The target is a GST N-terminal domain-containing protein from the fungal group leotiomyceta. Its site lies near the start of the chain and consists mostly of helices and loops.

Target sequence: MAMTARLVLNYKGIPYKTEWIEYPDLKPTFSKFGIPAHTSGPYEYTSPTIRLPSGEYVMESRVIADKLEQLHPSPSLHLDSPYLARMEQLLPKIQNAVRPIFMPRVPKTFLNPVSRDYFVATREKAIGMSLDEYASKNTEQAWEDVRPLVKELAGVYAENPQGPFLMGNDVSYADFMVVGFLRMFDRLGAVDQLFAMDGGEKLKEVYGACAKWLERDTY

Starting minibinder, 69 residues: ITLPQMVDEFSDIVREAREAARSGELTLEALDRFEERLRRRARRRGYSEEEANEIPIYFLVYLLLNFSN

At the outset, the binder's third helix lies against target residues including A5, L9, I64 and L71, its second helix forms salt bridges with target K67, and its N-terminal end meets target W20. All structures and outcomes here are computed rather than measured, so every statement about binding is a prediction. Residues belong to the binder unless marked as the target's.

## Round 1

What do L3H and L63H do to the starting design?

Predicted affinity decreases sharply. Helix residues L3 and L63 rest against target W20 and I64, respectively, and the variant cannot be placed reliably. Polar histidine may suit these hydrophobic contacts poorly, though neither substitution is tested alone.

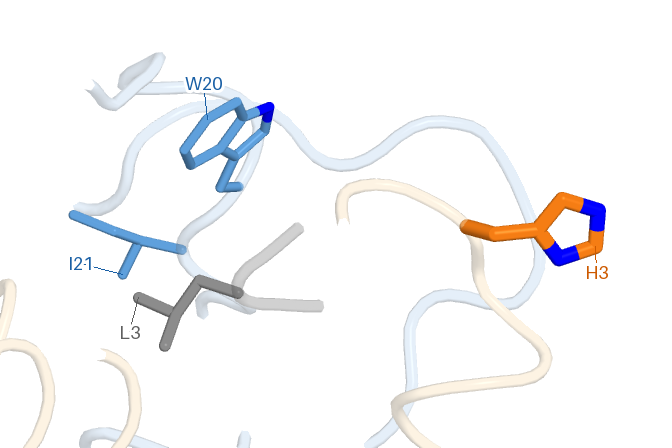
L3H is overlaid on the earlier pose, with the old side chain gray, the new one orange, and target W20 and I21 blue. Here and below, any dashes link polar atoms that lie close in one sampled model; the text goes by what most predictions agree on, which may be fewer bonds.

## Round 2

How does the starting design respond to V7F and N66D?

Predicted affinity is essentially unchanged, so the starting design remains the current lead. Position 7 makes no lasting target contact in either form, and D66 gives up only N66's faint contact with target D25 and R51. The pose shifts, and F67 loses its backbone hydrogen bond to target S61.

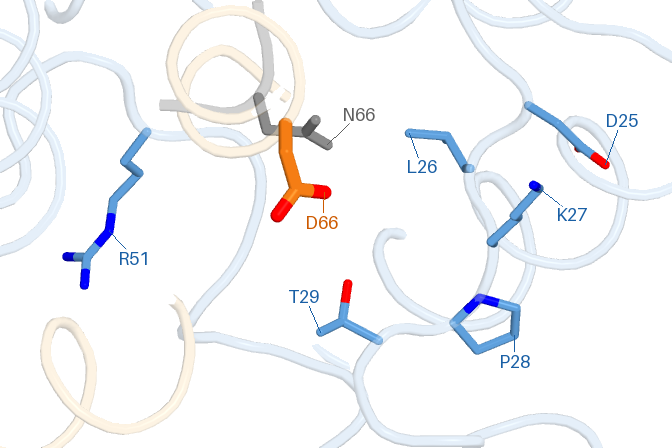
N66D appears with target D25, K27 and R51.

## Round 3

What follows from F67A and S68G in the C-terminal loop?

The pair is expected to enhance affinity and is carried forward. F67 lies against target Y57 and I64, whereas A67 meets target Y57, E60 and S61. Backbone hydrogen bonding moves from target S61 to target E60, through G68, and binder A21 also reaches that glutamate. Smaller residues may let the tail settle more comfortably.

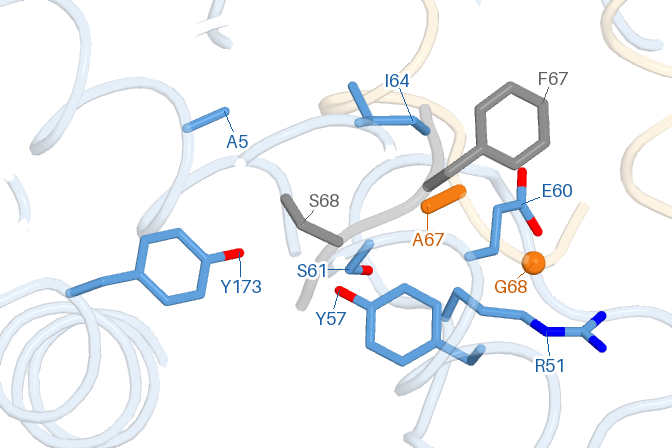
F67A and S68G are shown with target Y57, E60, S61 and I64.

## Round 4

How do V61L, A67F and G68S compare with the current lead?

They underperform by a wide margin in silico. F67 recovers its earlier contacts, while position 68 bonds to target M1 instead of target E60. L61, like valine, touches target L9. The restored tail, the extra bulk at 61, or both could be responsible.

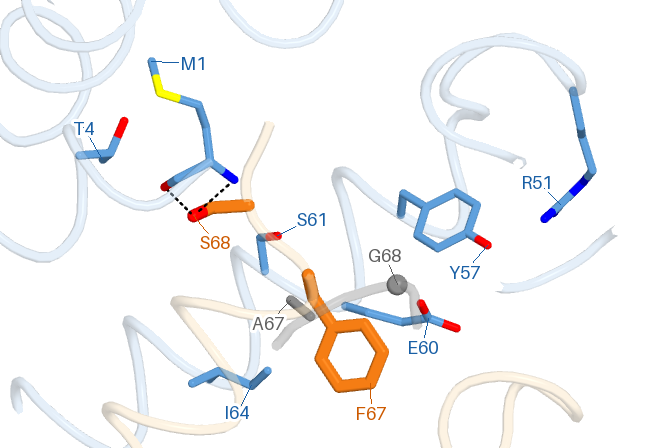
A67F and G68S appear with target M1, Y57, E60 and S61.

## Round 5

What happens with L28S, E29R and V61A?

Predicted affinity increases greatly, making this the current lead. In helix 2, S28 gives up leucine's contacts with target D66 and K67 and only grazes target V63, while position 29 still has no steady partner. A61 keeps contact with target L9, and R18 gains a salt bridge to target E60 as the pose shifts. A smaller residue at 61 may seat helix 3 better, but its share is not isolated.

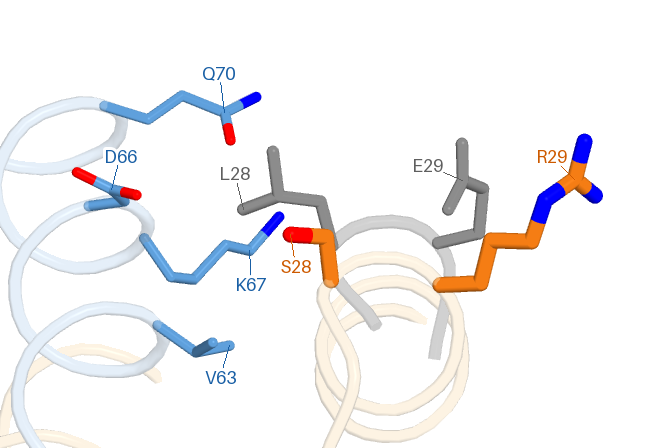
L28S and E29R are drawn with target V63, D66 and K67.

## Round 6

Do P56M and N66Y in helix 3 help or hurt?

They are expected to reduce affinity. M56 engages target L71 more fully than proline, but Y66 loses asparagine's hydrogen bonds to the backbone of target W20 and E22. R18's salt bridges to target E22 and E60 also disappear. These polar losses plausibly outweigh the added packing.

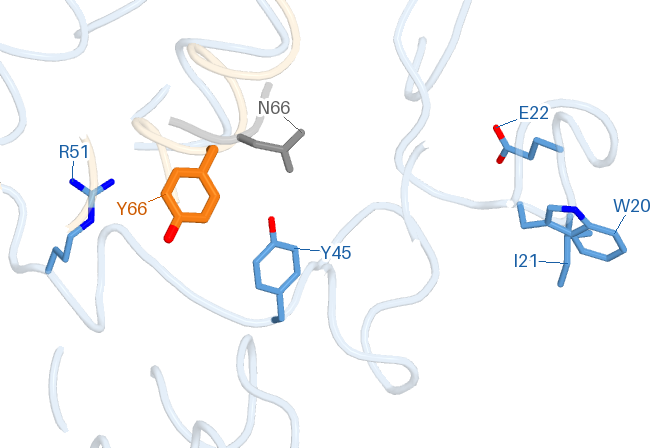
N66Y is shown with target W20, E22 and R51.

## Round 7

What is the effect of P4E and G68Q?

The variant outperforms in silico and becomes the current lead. Q68 keeps the backbone hydrogen bond to target E60 and adds backbone bonding and packing with target S47. E4 only brushes target K17, where proline had no steady contact, but neighboring L3 gains target P15, Y16 and K17. Either end of the binder could supply the benefit.

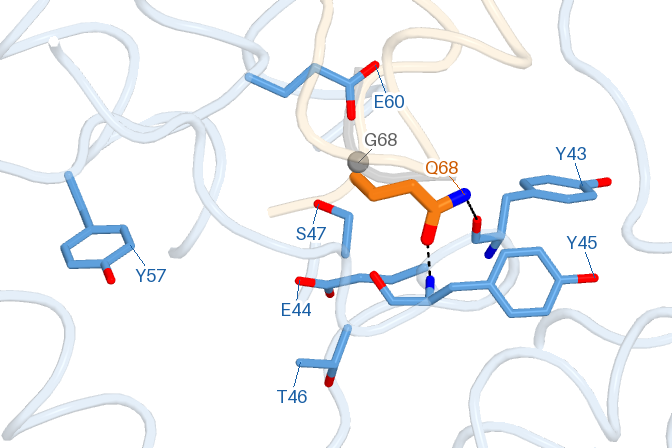
G68Q appears with target Y45, S47 and E60.

## Round 8

How does the design fare with L26I, L60F and Q68H?

Predicted affinity decreases steeply. I26 adds contact with target V63, but F60 in helix 3 loses target I64. H68 leaves target S47 and E60 for target residues including M1, Y57 and S61. The aromatic ring at 60 may fit poorly, or the displaced tail may be the cost.

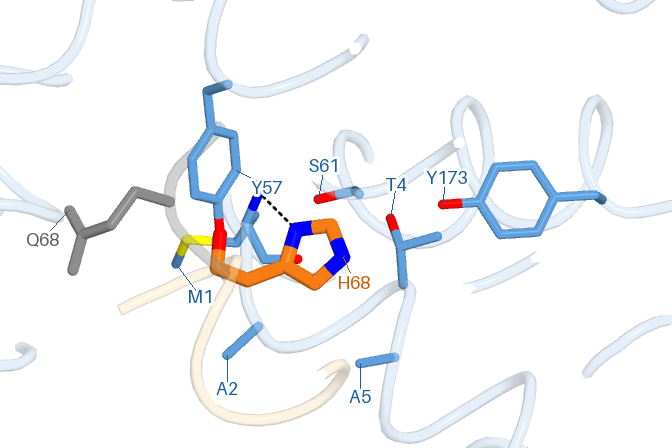
Q68H is shown with target M1, Y57 and S61, the old binder overlaid on the new pose.

## Round 9

What comes of D32T, Y62M and N69T?

Together they are expected to reduce affinity substantially. D32's salt bridge to target K67 becomes a hydrogen bond. M62 keeps target W20 but lacks the hydroxyl to bond with target E22. T69 trades packing with target M59 and hydrogen bonding to target S61 for glancing contacts. Each polar loss may contribute.

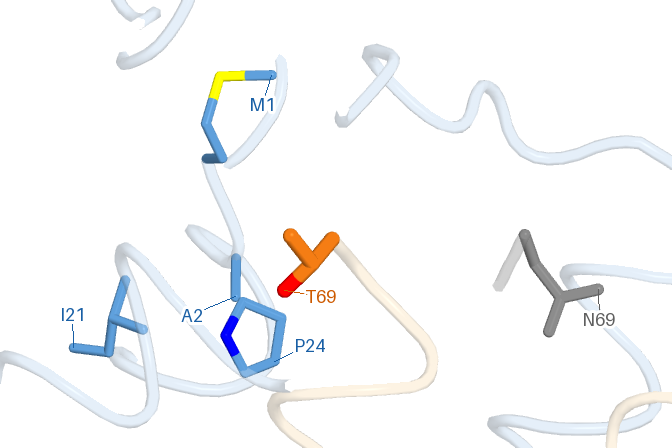
N69T is drawn with target M1, A2, I21 and P24, the old binder overlaid on the new pose.

## Round 10

Where do R22F and Q68V leave the design?

It underperforms in silico. Position 22 in helix 1 stays marginal to the interface. V68 merely skims target Y57, without glutamine's backbone bonds to target S47 and E60. Branched valine may favor a different loop shape.

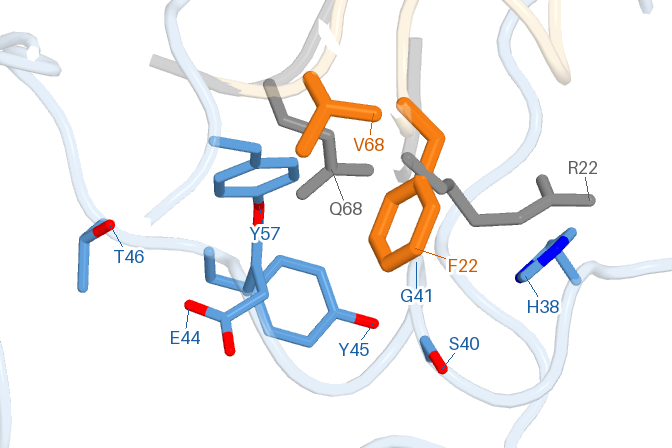
Q68V and R22F appear with target H38, Y45 and Y57.

## Round 11

What changes with I57E and N69Y?

Predicted affinity decreases markedly. In helix 3, E57 hydrogen-bonds to target H72 but loses isoleucine's hydrophobic contact with target I14. Y69 leaves target M59 and S61 for target M1, perhaps because its ring cannot fit where asparagine does. E35 also loses its salt bridge to target K67.

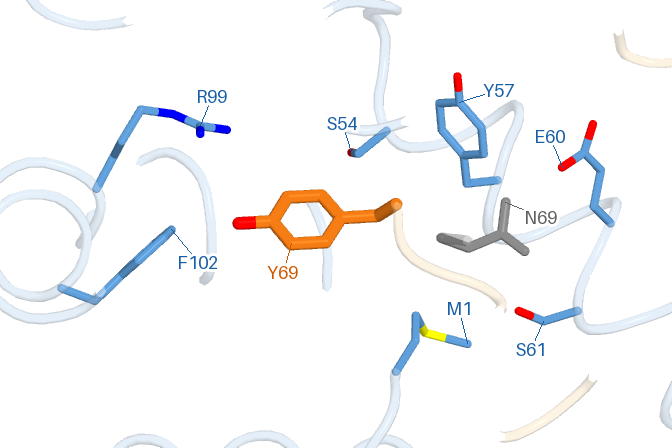
N69Y is shown with target M1, Y57 and S61.

## Round 12

How do L60E and A61L affect the prediction?

A large decrease in predicted affinity follows. L60 nestles among target I64, K67, L68 and L71, whereas the glutamate forms salt bridges with target K32 and K67 in a different pose. Position 61 moves from target L9 to target I64 and L68. A charge facing this largely hydrophobic patch, with added bulk next door, probably disfavors the earlier arrangement.

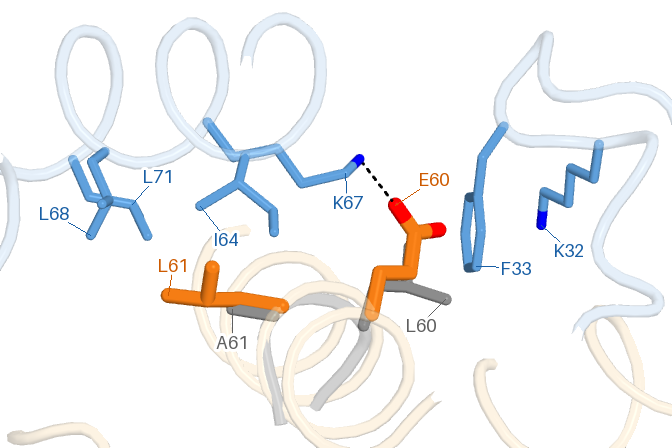
L60E and A61L appear with target K32, I64, K67 and L68, the old binder overlaid on the new pose.

## Round 13

What do G24A and Q68N bring?

They are expected to reduce affinity greatly. Loop residue A24 loses glycine's faint target contacts. N68 retains an amide but, being shorter than glutamine, may be unable to hold the tail against target S47 and E60; it only grazes target Y57. L3 also loses target P15 and K17.

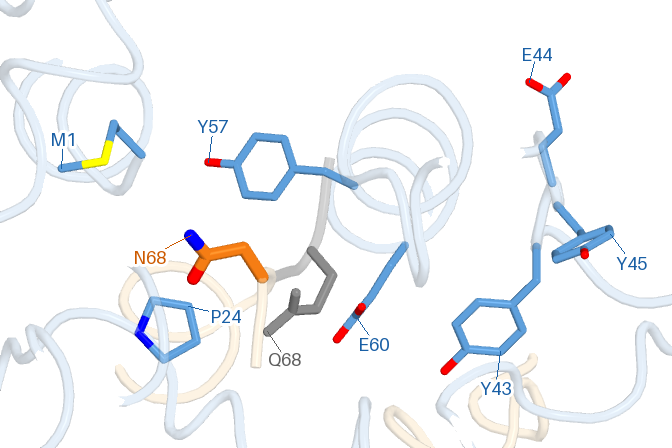
Q68N is drawn with target Y45, Y57 and E60.

## Round 14

How does the current lead respond to E4R and L63P?

The variant underperforms severely in silico. Beforehand, E4 lightly touches target K17 and L63 lies against target I64; afterward, no reliable placement emerges. Proline probably disrupts helix 3, and arginine might be repelled by the target's lysine, but there are no modelled contacts to confirm either idea.

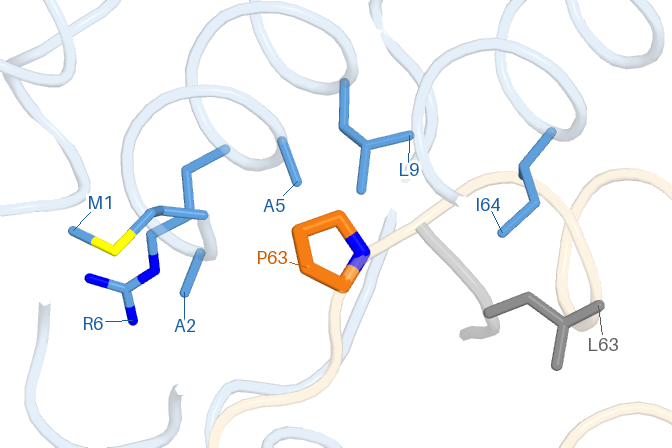
L63P is overlaid on the earlier pose, with target A5, L9 and I64.

## Round 15

What results from Y58E and L64A?

Predicted affinity decreases strongly. L64 contacts target A5, V8, S61 and I64, while alanine hardly reaches target A5 and I64, probably leaving hydrophobic space unfilled. Position 58, also in helix 3, moves from target P15 to target W20, and L3 loses target P15, Y16 and K17.

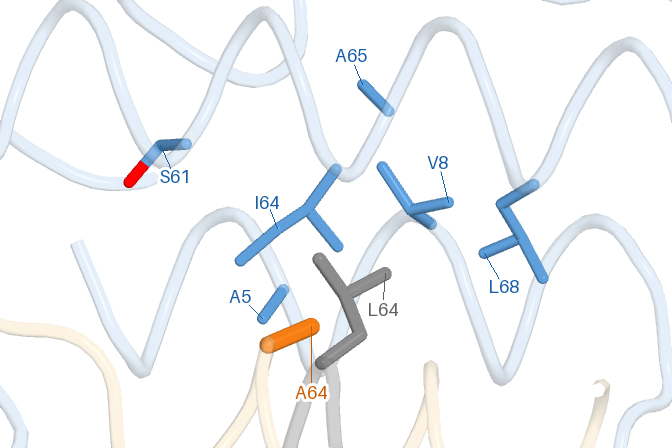
L64A appears with target A5, V8, S61 and I64.

## Round 16

How do E35V and N69I perform?

They are expected to reduce affinity. V35 keeps contact with target L71 but cannot form glutamate's salt bridge to target K67. I69, lacking a polar side chain, leaves target M59 and S61 for target T49, I50 and R51. The new packing apparently does not repay the lost polar bonds.

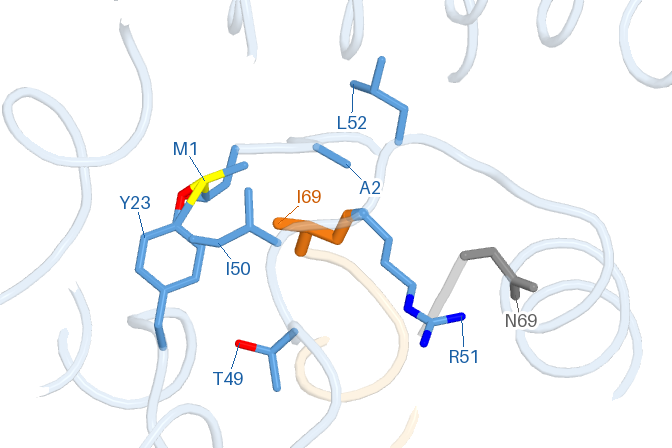
N69I is shown with target T49, I50 and R51, the old binder overlaid on the new pose.

## The overall best design

The design from round 7 is the best, outperforming the start by a wide margin in silico. It carries P4E, L28S, E29R, V61A, F67A and S68Q, the last by way of glycine, and its interface is confidently predicted.

Final sequence: ITLEQMVDEFSDIVREAREAARSGELTSRALDRFEERLRRRARRRGYSEEEANEIPIYFLAYLLLNAQN

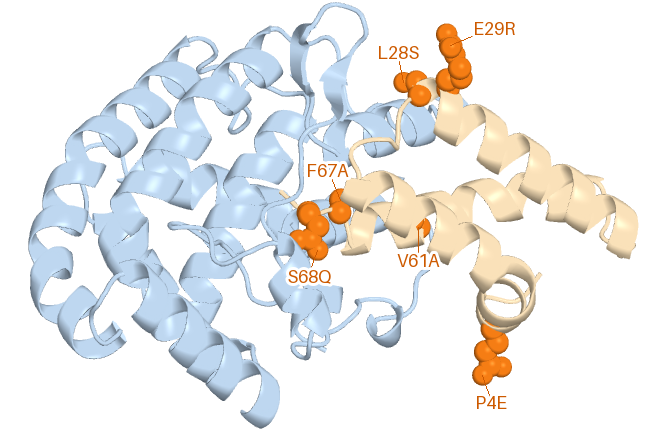
The final complex shows the target in pale blue and the binder in pale orange, with side chains that differ from the start as orange spheres.

## What this target wants

Because substitutions come in groups, preferences at single positions are inferences. The predictions favor an aliphatic face on helix 3: I57 against target I14, L60 and L63 around target I64, and L64 and L65 by target A5, with a small alanine at 61 facing target L9. L3 extends this packing to target P15, Y16, K17 and W20.

Around that core, they favor acidic D32 and E35 beside target K67, and R18, Y62 and N66 as polar partners for target E22. The preferred tail has a small residue at 67, glutamine at 68 with its backbone bonded to target S47 and E60, and asparagine at 69 bonded to target S61.

The predictions disfavor designs that put charge, histidine or proline into the hydrophobic face, enlarge 60 or 61, shrink 64, replace Q68, or trade the surrounding salt bridges and hydrogen bonds for extra packing.